# Reading an antibody interface on a bacterial DUF1830 protein

The target is a bacterial DUF1830 domain-containing protein, possibly just one domain of it. Its binding site combines an aspartate-rich loop with neighbouring strands that offer hydrophobic side chains and backbone hydrogen bonds. The binder is an antibody Fv.

Target sequence: MSLGCCSYRNDDDRMVILRCFGSDGFYLERVIFPFEVLNFVAPPEAEVEIWSHSIGSPELVATHPIRELVAPEPAELVNSN

Starting design: VH: QVQLQESGPGLVKPSETLSLTCTVSGFSVSDGTLHWVRQAPGKGLEWLGVIRFGESTNYNTPFTSRLTISVDTSKNQFSLKLSSVTAADTAVYYCARRSEFVIAHWGQGTLVTVSS VL: EIVLTQSPDFQSVTPKEKVTITCRASQSVSLELHWYQQKPDQSPKLLIKHISTPVSGIPSRFSGSGSGTDFTLTINSLEAEDAATYYCQQKNRSTYTFGQGTKLEIK

The predicted pose of the binder on its target:
Amino acid sequence: MSLGCCSYRNDDDRMVILRCFGSDGFYLERVIFPFEVLNFVAPPEAEVEIWSHSIGSPELVATHPIRELVAPEPAELVNSN
Amino acid sequence: QVQLQESGPGLVKPSETLSLTCTVSGFSVSDGTLHWVRQAPGKGLEWLGVIRFGESTNYNTPFTSRLTISVDTSKNQFSLKLSSVTAADTAVYYCARRSEFVIAHWGQGTLVTVSS
Amino acid sequence: EIVLTQSPDFQSVTPKEKVTITCRASQSVSLELHWYQQKPDQSPKLLIKHISTPVSGIPSRFSGSGSGTDFTLTINSLEAEDAATYYCQQKNRSTYTFGQGTKLEIK
């Protein structure tokens, strides 16, 4: 499976949880603090979910196909676990 | 409670710089995601730009050469400067805050007229 | 740039009728599609967030739906106080866009 460089910035004043799902068991989950950028790699068919990290019920607040998050190769990368 | 209040001159001459300030309370401008939106008389809402956490800006494409958004943390204010104005820049200008994944808090708006 | 086109631009409506306002995006939009209500001489007020979630305090007659490029705001039984201009709004990465607005007047 081919992995591409991706980037997501949390533009909000709350922590969010990024979840990325791909084929063949690809999965990444990371907390992103307000205004911080996560640089990571993912397969081109992956989907990203952004979840609120709030007291009570977490909410899905955004979804992105990975093609919307493609970025130049960053200095630091977060790989899938 | 969160409050936003626009202030500035109501009349600006063509070719000059439109300068507005938004005074906020209930949060620090350095912790906010803060927007300027305008509305020409009888027209719809037009997003101008955002400043995030007092440092990172993004502007609507037609305004990238004329618009500056900045903060003054000591006064808990953020501001808009729009250079080289014309009559087309006559509008009500709103400041607003994004919080909890939506733009939820708006100022009352201030009318700026560009006229000779 | 994502352009949002609302339909209709204007509608004269009778109380108790069902009103449907559409918002069409030039490209696919995720959950960052919201609806605002603006009454004359007032600031915009958030009505529906993330396509279909009403903001607290919004009357149950308001609902939102849609996906991809096509979105709808529905008022199931119009009240006189619903006379206003309605805007859809989207966020894509760090860029924000509003639709041109739909004005509702009471017939």

Every structure and binding effect described here is computed rather than measured. Binder residues are marked HC (heavy chain) or LC (light chain) and numbered sequentially along each chain; unmarked residues belong to the target. Each design modifies the best design so far, and its mutations carry forward only if the prediction improves.

## HC CDR2 beside the acidic loop

Problem: HC Arg52 forms a salt bridge with the target's Asp11 and sits near the positive Arg9. Does mutating HC Arg52 to His improve recognition of the target?

Solution: Yes, predicted recognition improves, and the mutation is kept. HC His52 gives up the salt bridge and rests against Asp11 and Phe35. A mostly neutral ring probably fills this space without repelling Arg9.

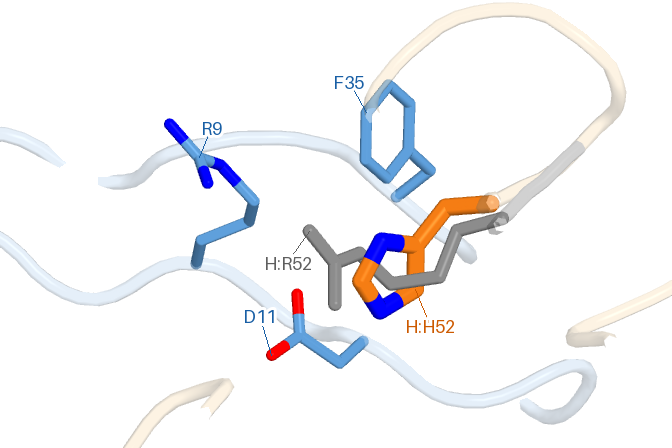
HC Arg52 to His, with the old side chain in gray, the new one in orange, and target residues Arg9, Asp11 and Phe35 in blue. Throughout, dashed lines are the polar contacts of just the one model drawn; only those that persist from model to model count as bonds in the text.

## The LC loops and the hydrophobic patch

Problem: LC Glu32 lies near the like-charged Asp12, LC Lys91 pairs with Asp11, and LC Arg93 touches Leu69 and hydrogen bonds to the Glu68 backbone. Does combining LC Glu32 to Ile, LC Lys91 to His and LC Arg93 to Lys impair binding?

Solution: Yes, predicted binding is badly impaired, and no reliable pose emerges. Losing polar contacts may be responsible, but the three effects cannot be separated.

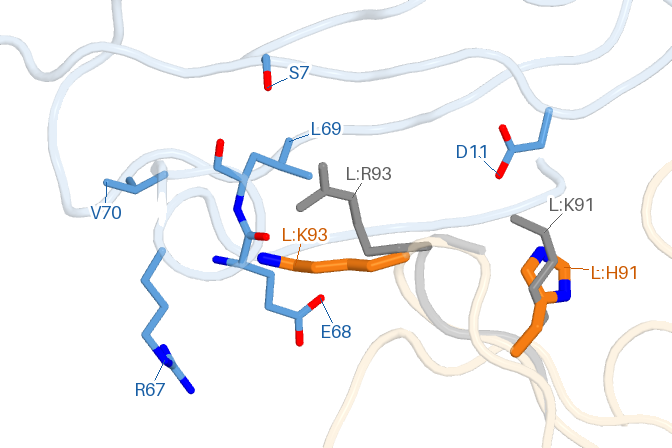
LC Arg93 to Lys and LC Lys91 to His, overlaid on the earlier pose near Ser7, Asp11 and Arg67 through Val70.

Problem: HC Phe101 nestles among Asp12, Arg14, Val16, Ser52 and Val61. Does HC Phe101 to Ile leave binding better or worse than in the best design so far?

Solution: Far worse, by prediction, and the antibody cannot be placed with confidence. Isoleucine is also hydrophobic, so this patch seems to need the reach and flat face of the ring.

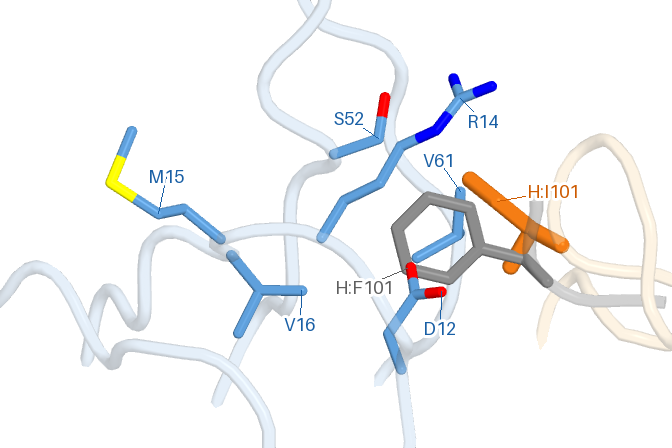
HC Phe101 to Ile among Asp12, Arg14, Met15, Val16, Ser52 and Val61.

Problem: LC Leu31 lies against Leu60, Val61 and Ala62. What is the expected outcome of LC Leu31 to Asn?

Solution: Binding is expected to diminish. LC Asn31 still touches Leu60 and Val61 and adds a hydrogen bond to the Leu60 backbone. Contact with Ala62 passes to LC Ser30, and LC Lys91 loses its salt bridge. A polar amide is likely a poor cover for this greasy surface.

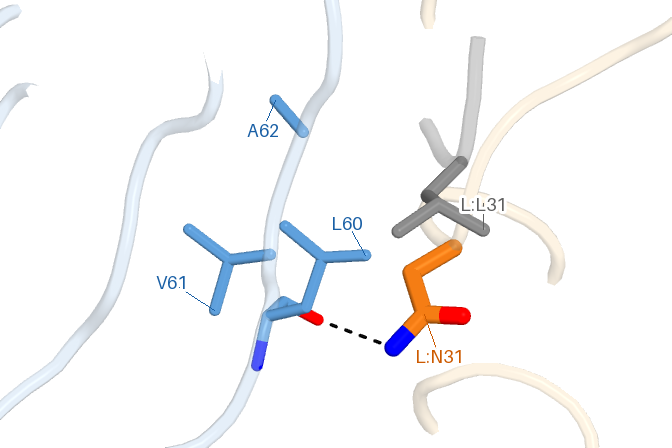
LC Leu31 to Asn beside Leu60, Val61 and Ala62.

## Around Phe35 and LC CDR3

Problem: HC His52 touches Asp11 and Phe35, HC Phe53 touches Asp13, Pro34 and Phe35, and LC Ser94 hydrogen bonds to Asp11. Is it favourable to combine HC His52 to Arg, HC Phe53 to Tyr and LC Ser94 to Asp?

Solution: No, the prediction is unfavourable. HC Arg52 again sits near Arg9, HC Tyr53 holds only Phe35, LC Asp94 merely grazes Asp11, and HC Ser56 slips off Phe35. The earlier comparison of arginine with histidine suggests that the reversal contributes, while the cost of the other mutations is unknown.

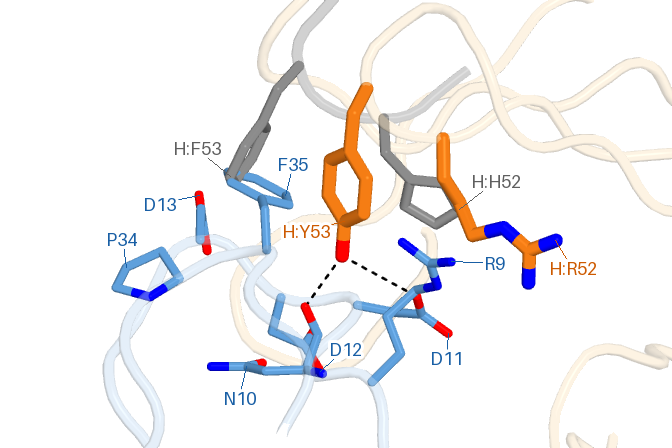
HC Phe53 to Tyr and HC His52 to Arg near Arg9 through Asp13, Pro34 and Phe35.

Problem: The ring of HC His52 meets Asp11 and Phe35. Does HC His52 to Gly improve recognition?

Solution: No, modelled recognition worsens. Glycine makes no lasting contact and the pose shifts, separating HC Phe53 from Pro34, HC Ser56 from Phe35 and LC Ser30 from Thr63. Avoiding positive charge is apparently not enough, and the ring may also brace its neighbours.

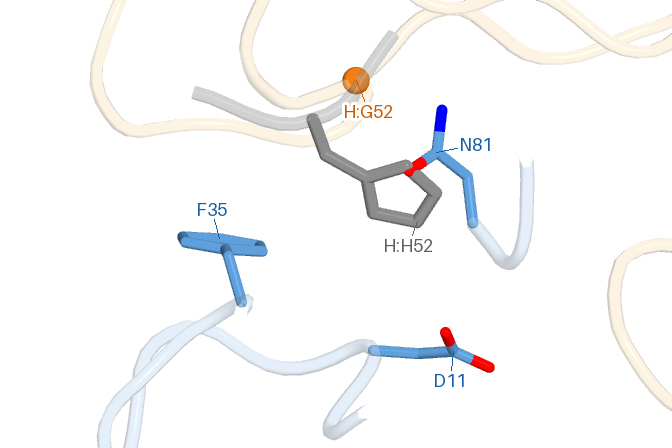
HC His52 to Gly with Asp11, Phe35 and Asn81.

Problem: HC Phe53 contacts Asp13, Pro34 and Phe35, while HC Tyr59 just brushes Asn79 and LC Asn92 grazes Glu68. Do HC Phe53 to Ile, HC Tyr59 to Thr and LC Asn92 to Ser together impair binding?

Solution: Yes, computed binding is impaired. HC Ile53 reaches only Phe35, and the other two new residues make no consistent contact. HC Ser56 leaves Phe35, although LC Arg93 settles against Glu68. Thinner packing around Pro34 and Phe35 is a plausible cause, but no mutation is tested alone.

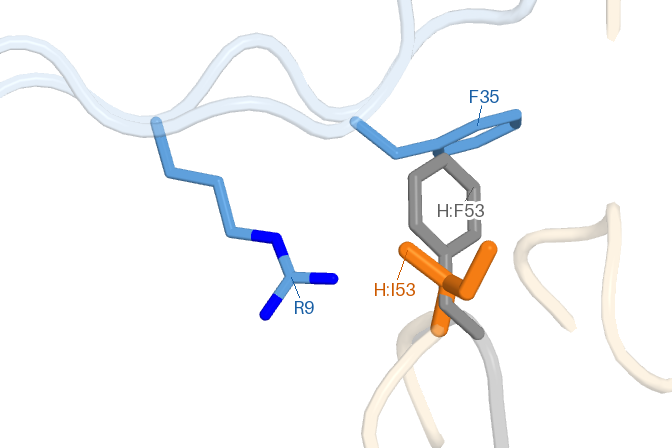
HC Phe53 to Ile near Arg9 and Phe35, with the old binder overlaid on the new pose.

## The neighbours of Asp12

Problem: LC Glu32 sits close to Asp12, which is also negative. With LC Glu32 to Arg, how does the antibody compare with the best design so far?

Solution: It is predicted to bind worse. LC Arg32 lies against Ala62 and His64, hydrogen bonds to His64 and the Thr63 backbone, and forms a salt bridge with Glu68. However, the pose shifts, and despite some gains elsewhere, HC His52 and HC Ser56 lose Phe35 while HC Phe53 loses Pro34. The attractive local contacts may come at the expense of the overall fit.

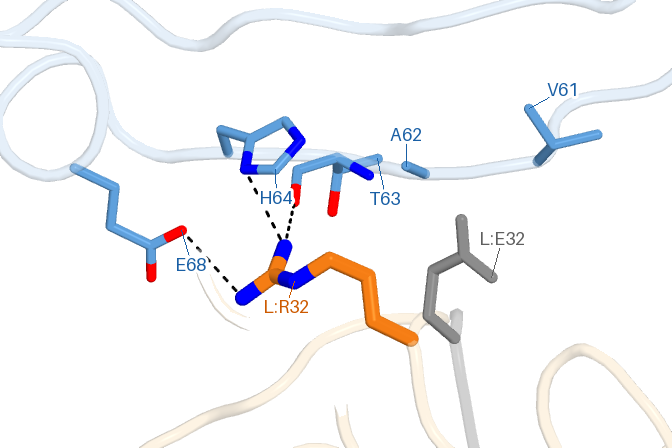
LC Glu32 to Arg with Val61 through His64 and Glu68.

Problem: HC Arg98 forms a salt bridge with Asp12. What should we expect from HC Arg98 to Asn?

Solution: Predicted binding falls sharply, leaving no dependable pose. Asparagine is shorter and uncharged, so it presumably cannot replace this ion pair with the acidic loop.

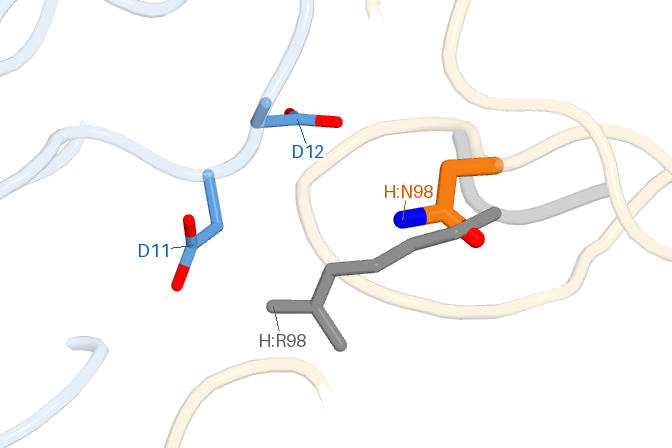
HC Arg98 to Asn beside Asp11 and Asp12.

## From Leu60 to Glu68

Problem: LC Leu31 covers Leu60, Val61 and Ala62. Would LC Leu31 to Trp be a favourable change?

Solution: No, it is predicted to be strongly unfavourable. There is no trustworthy pose to inspect, but the indole may simply be too bulky for this spot.

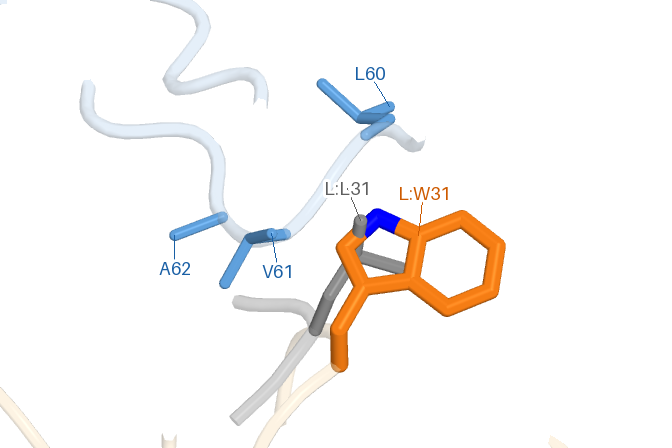
LC Leu31 to Trp beside Leu60, Val61 and Ala62.

Problem: LC Asn92 makes only glancing contact with Glu68. Does LC Asn92 to His improve recognition?

Solution: No, predicted recognition is about the same, and the mutation is not kept. Both LC His92 and LC Arg93 now lean on Glu68, which suggests that extra packing on this helix residue is worth little.

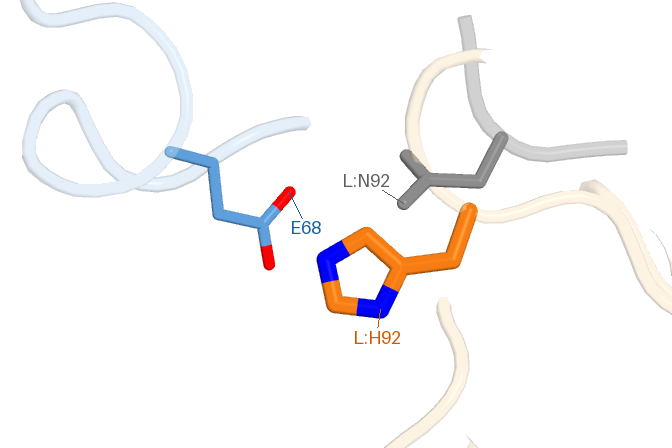
LC Asn92 to His next to Glu68.

## Across the HC and LC contact surfaces

Problem: HC His52 rests on Asp11 and Phe35. Does HC His52 to Lys impair binding?

Solution: Yes, modelled binding is impaired. Lysine makes a salt bridge with Asp11 but brings positive charge close to Arg9, while HC Phe53 loses Pro34 and HC Ser56 loses Phe35. As with arginine, the ion pair does not seem to repay the repulsion and lost packing.

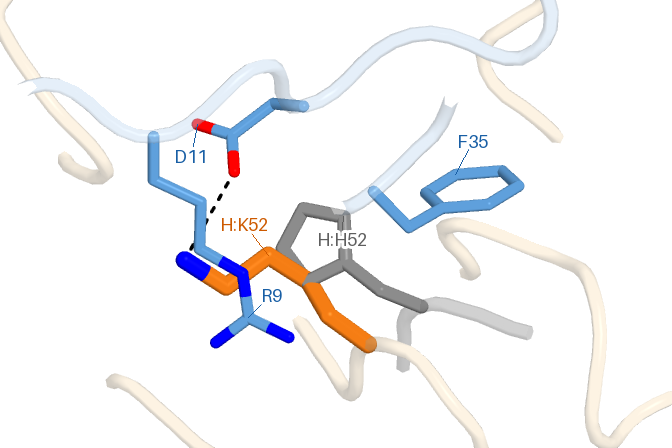
HC His52 to Lys with Arg9, Asp11 and Phe35.

Problem: HC Ser99 hydrogen bonds to Asp13, LC Val29 has no regular contact with the target, and LC Ser30 touches Thr63. Is binding better or worse with HC Ser99 to Thr, LC Val29 to Ile and LC Ser30 to Arg?

Solution: Better, by prediction, so all three join the best design so far. HC Thr99 keeps the bond to Asp13, and LC Ile29 still makes no stable contact. LC Arg30 forms a salt bridge with Glu47, hydrogen bonds to Thr63 and stretches along Thr63, His64 and Pro65. LC His50 also gains a hydrogen bond to the Val61 backbone. The arginine's reach is the most visible change, but the credit belongs to the set.

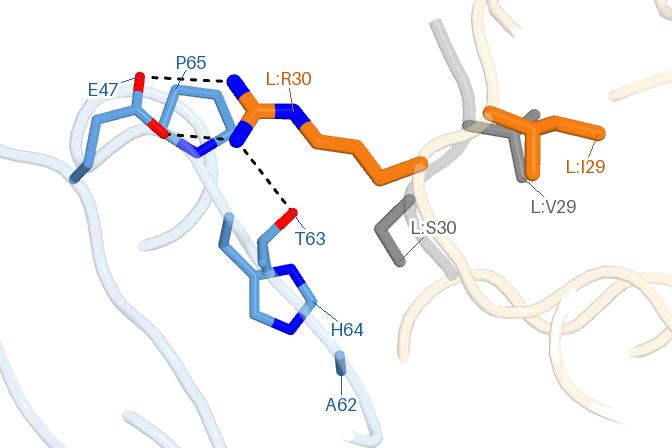
LC Ser30 to Arg and LC Val29 to Ile with Glu47 and Ala62 through Pro65.

## HC CDR3 and LC CDR1 around Arg14 and Val61

Problem: HC Arg98 pairs with Asp12. HC Glu100 pairs with Arg14 and makes backbone hydrogen bonds to Asp12 and Asp13, while HC Phe101 fills the patch around Val16 and Val61. What is the expected outcome of HC Arg98 to Gly, HC Glu100 to Leu and HC Phe101 to Ile?

Solution: Binding is expected to be greatly diminished, and no convincing pose is found. HC Phe101 to Ile is already very damaging alone, and removing the charged partners of Asp12 and Arg14 is unlikely to help.

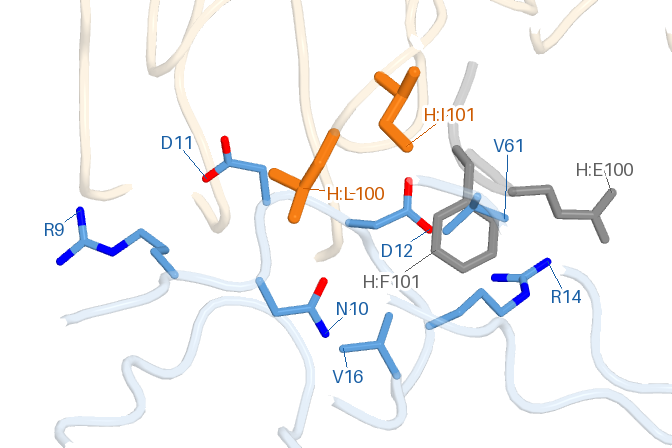
HC Phe101 to Ile and HC Glu100 to Leu, overlaid on the earlier pose near Arg9 through Asp12, Arg14, Val16 and Val61.

Problem: HC Glu100 meets Arg14 with its side chain, and Asp12 and Asp13 with its backbone. Is HC Glu100 to Arg favourable?

Solution: No, the prediction is highly unfavourable. The backbone bond to Asp13 survives, but the one to Asp12 goes, and HC Arg100 lies against Arg14. Turning attraction into repulsion is the likely cause: even in an acidic loop, the nearest partner can be basic.

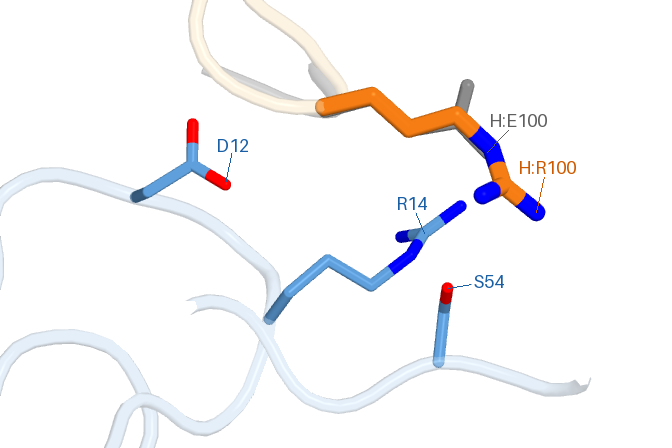
HC Glu100 to Arg with Asp12, Arg14 and Ser54.

Problem: LC Leu31 still sits on Leu60, Val61 and Ala62. Does LC Leu31 to Ile improve recognition?

Solution: Yes, predicted recognition improves, and the mutation is kept. LC Ile31 touches the same residues, while LC Arg30 loses its packing against Thr63 and LC Lys91 its salt bridge with Asp11. These contacts do not explain the gain, though isoleucine's branching may fit the surface more closely.

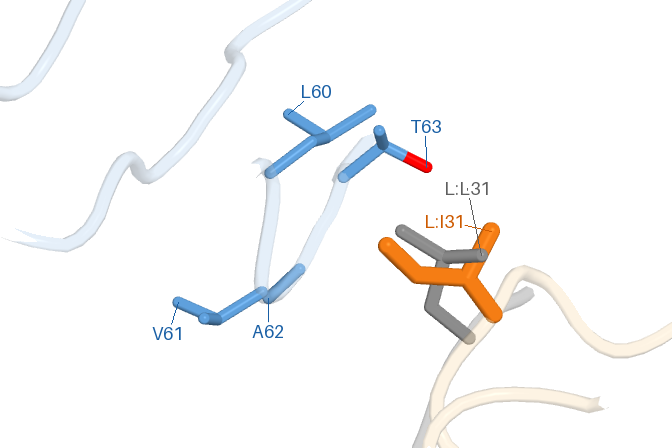
LC Leu31 to Ile beside Leu60 through Thr63.

## What this target wants from a binder

The best design overall carries HC Arg52 to His, HC Ser99 to Thr, LC Val29 to Ile, LC Ser30 to Arg and LC Leu31 to Ile. It is predicted to bind far better than the start, with a confidently modelled interface.

Final design: VH: QVQLQESGPGLVKPSETLSLTCTVSGFSVSDGTLHWVRQAPGKGLEWLGVIHFGESTNYNTPFTSRLTISVDTSKNQFSLKLSSVTAADTAVYYCARRTEFVIAHWGQGTLVTVSS VL: EIVLTQSPDFQSVTPKEKVTITCRASQSIRIELHWYQQKPDQSPKLLIKHISTPVSGIPSRFSGSGSGTDFTLTINSLEAEDAATYYCQQKNRSTYTFGQGTKLEIK

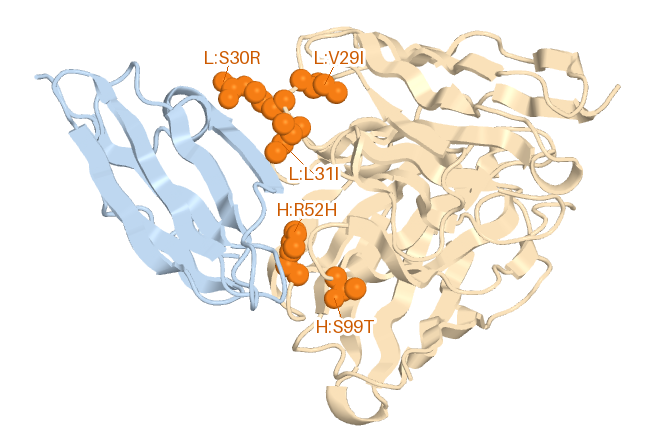
The whole final complex, with the target in pale blue, the binder in pale orange and the mutated side chains as orange spheres.

The predictions favour an HC CDR3 that matches the target's loop charge by charge: HC Arg98 for Asp12 and HC Glu100 for Arg14, alongside the untested pairing of HC Arg97 with Asp13. Next to these, they favour the aromatic HC Phe101 against Val16 and Val61.

On the flanks, they prefer the mostly neutral ring of HC His52 by Asp11 and a medium-sized aliphatic residue, LC Ile31, on Leu60 through Ala62. Keeping HC Phe53 on Pro34 and Phe35 and reaching Glu47 with LC Arg30 also look useful, though that evidence comes only from combined mutations.

The predictions argue against positive charge beside Arg9 or Arg14, against removing the ring of HC His52 or HC Phe101, and against a polar or very bulky replacement for LC Ile31. They also disfavour LC Arg32, whose new contacts come with a shifted pose and lost packing around Phe35.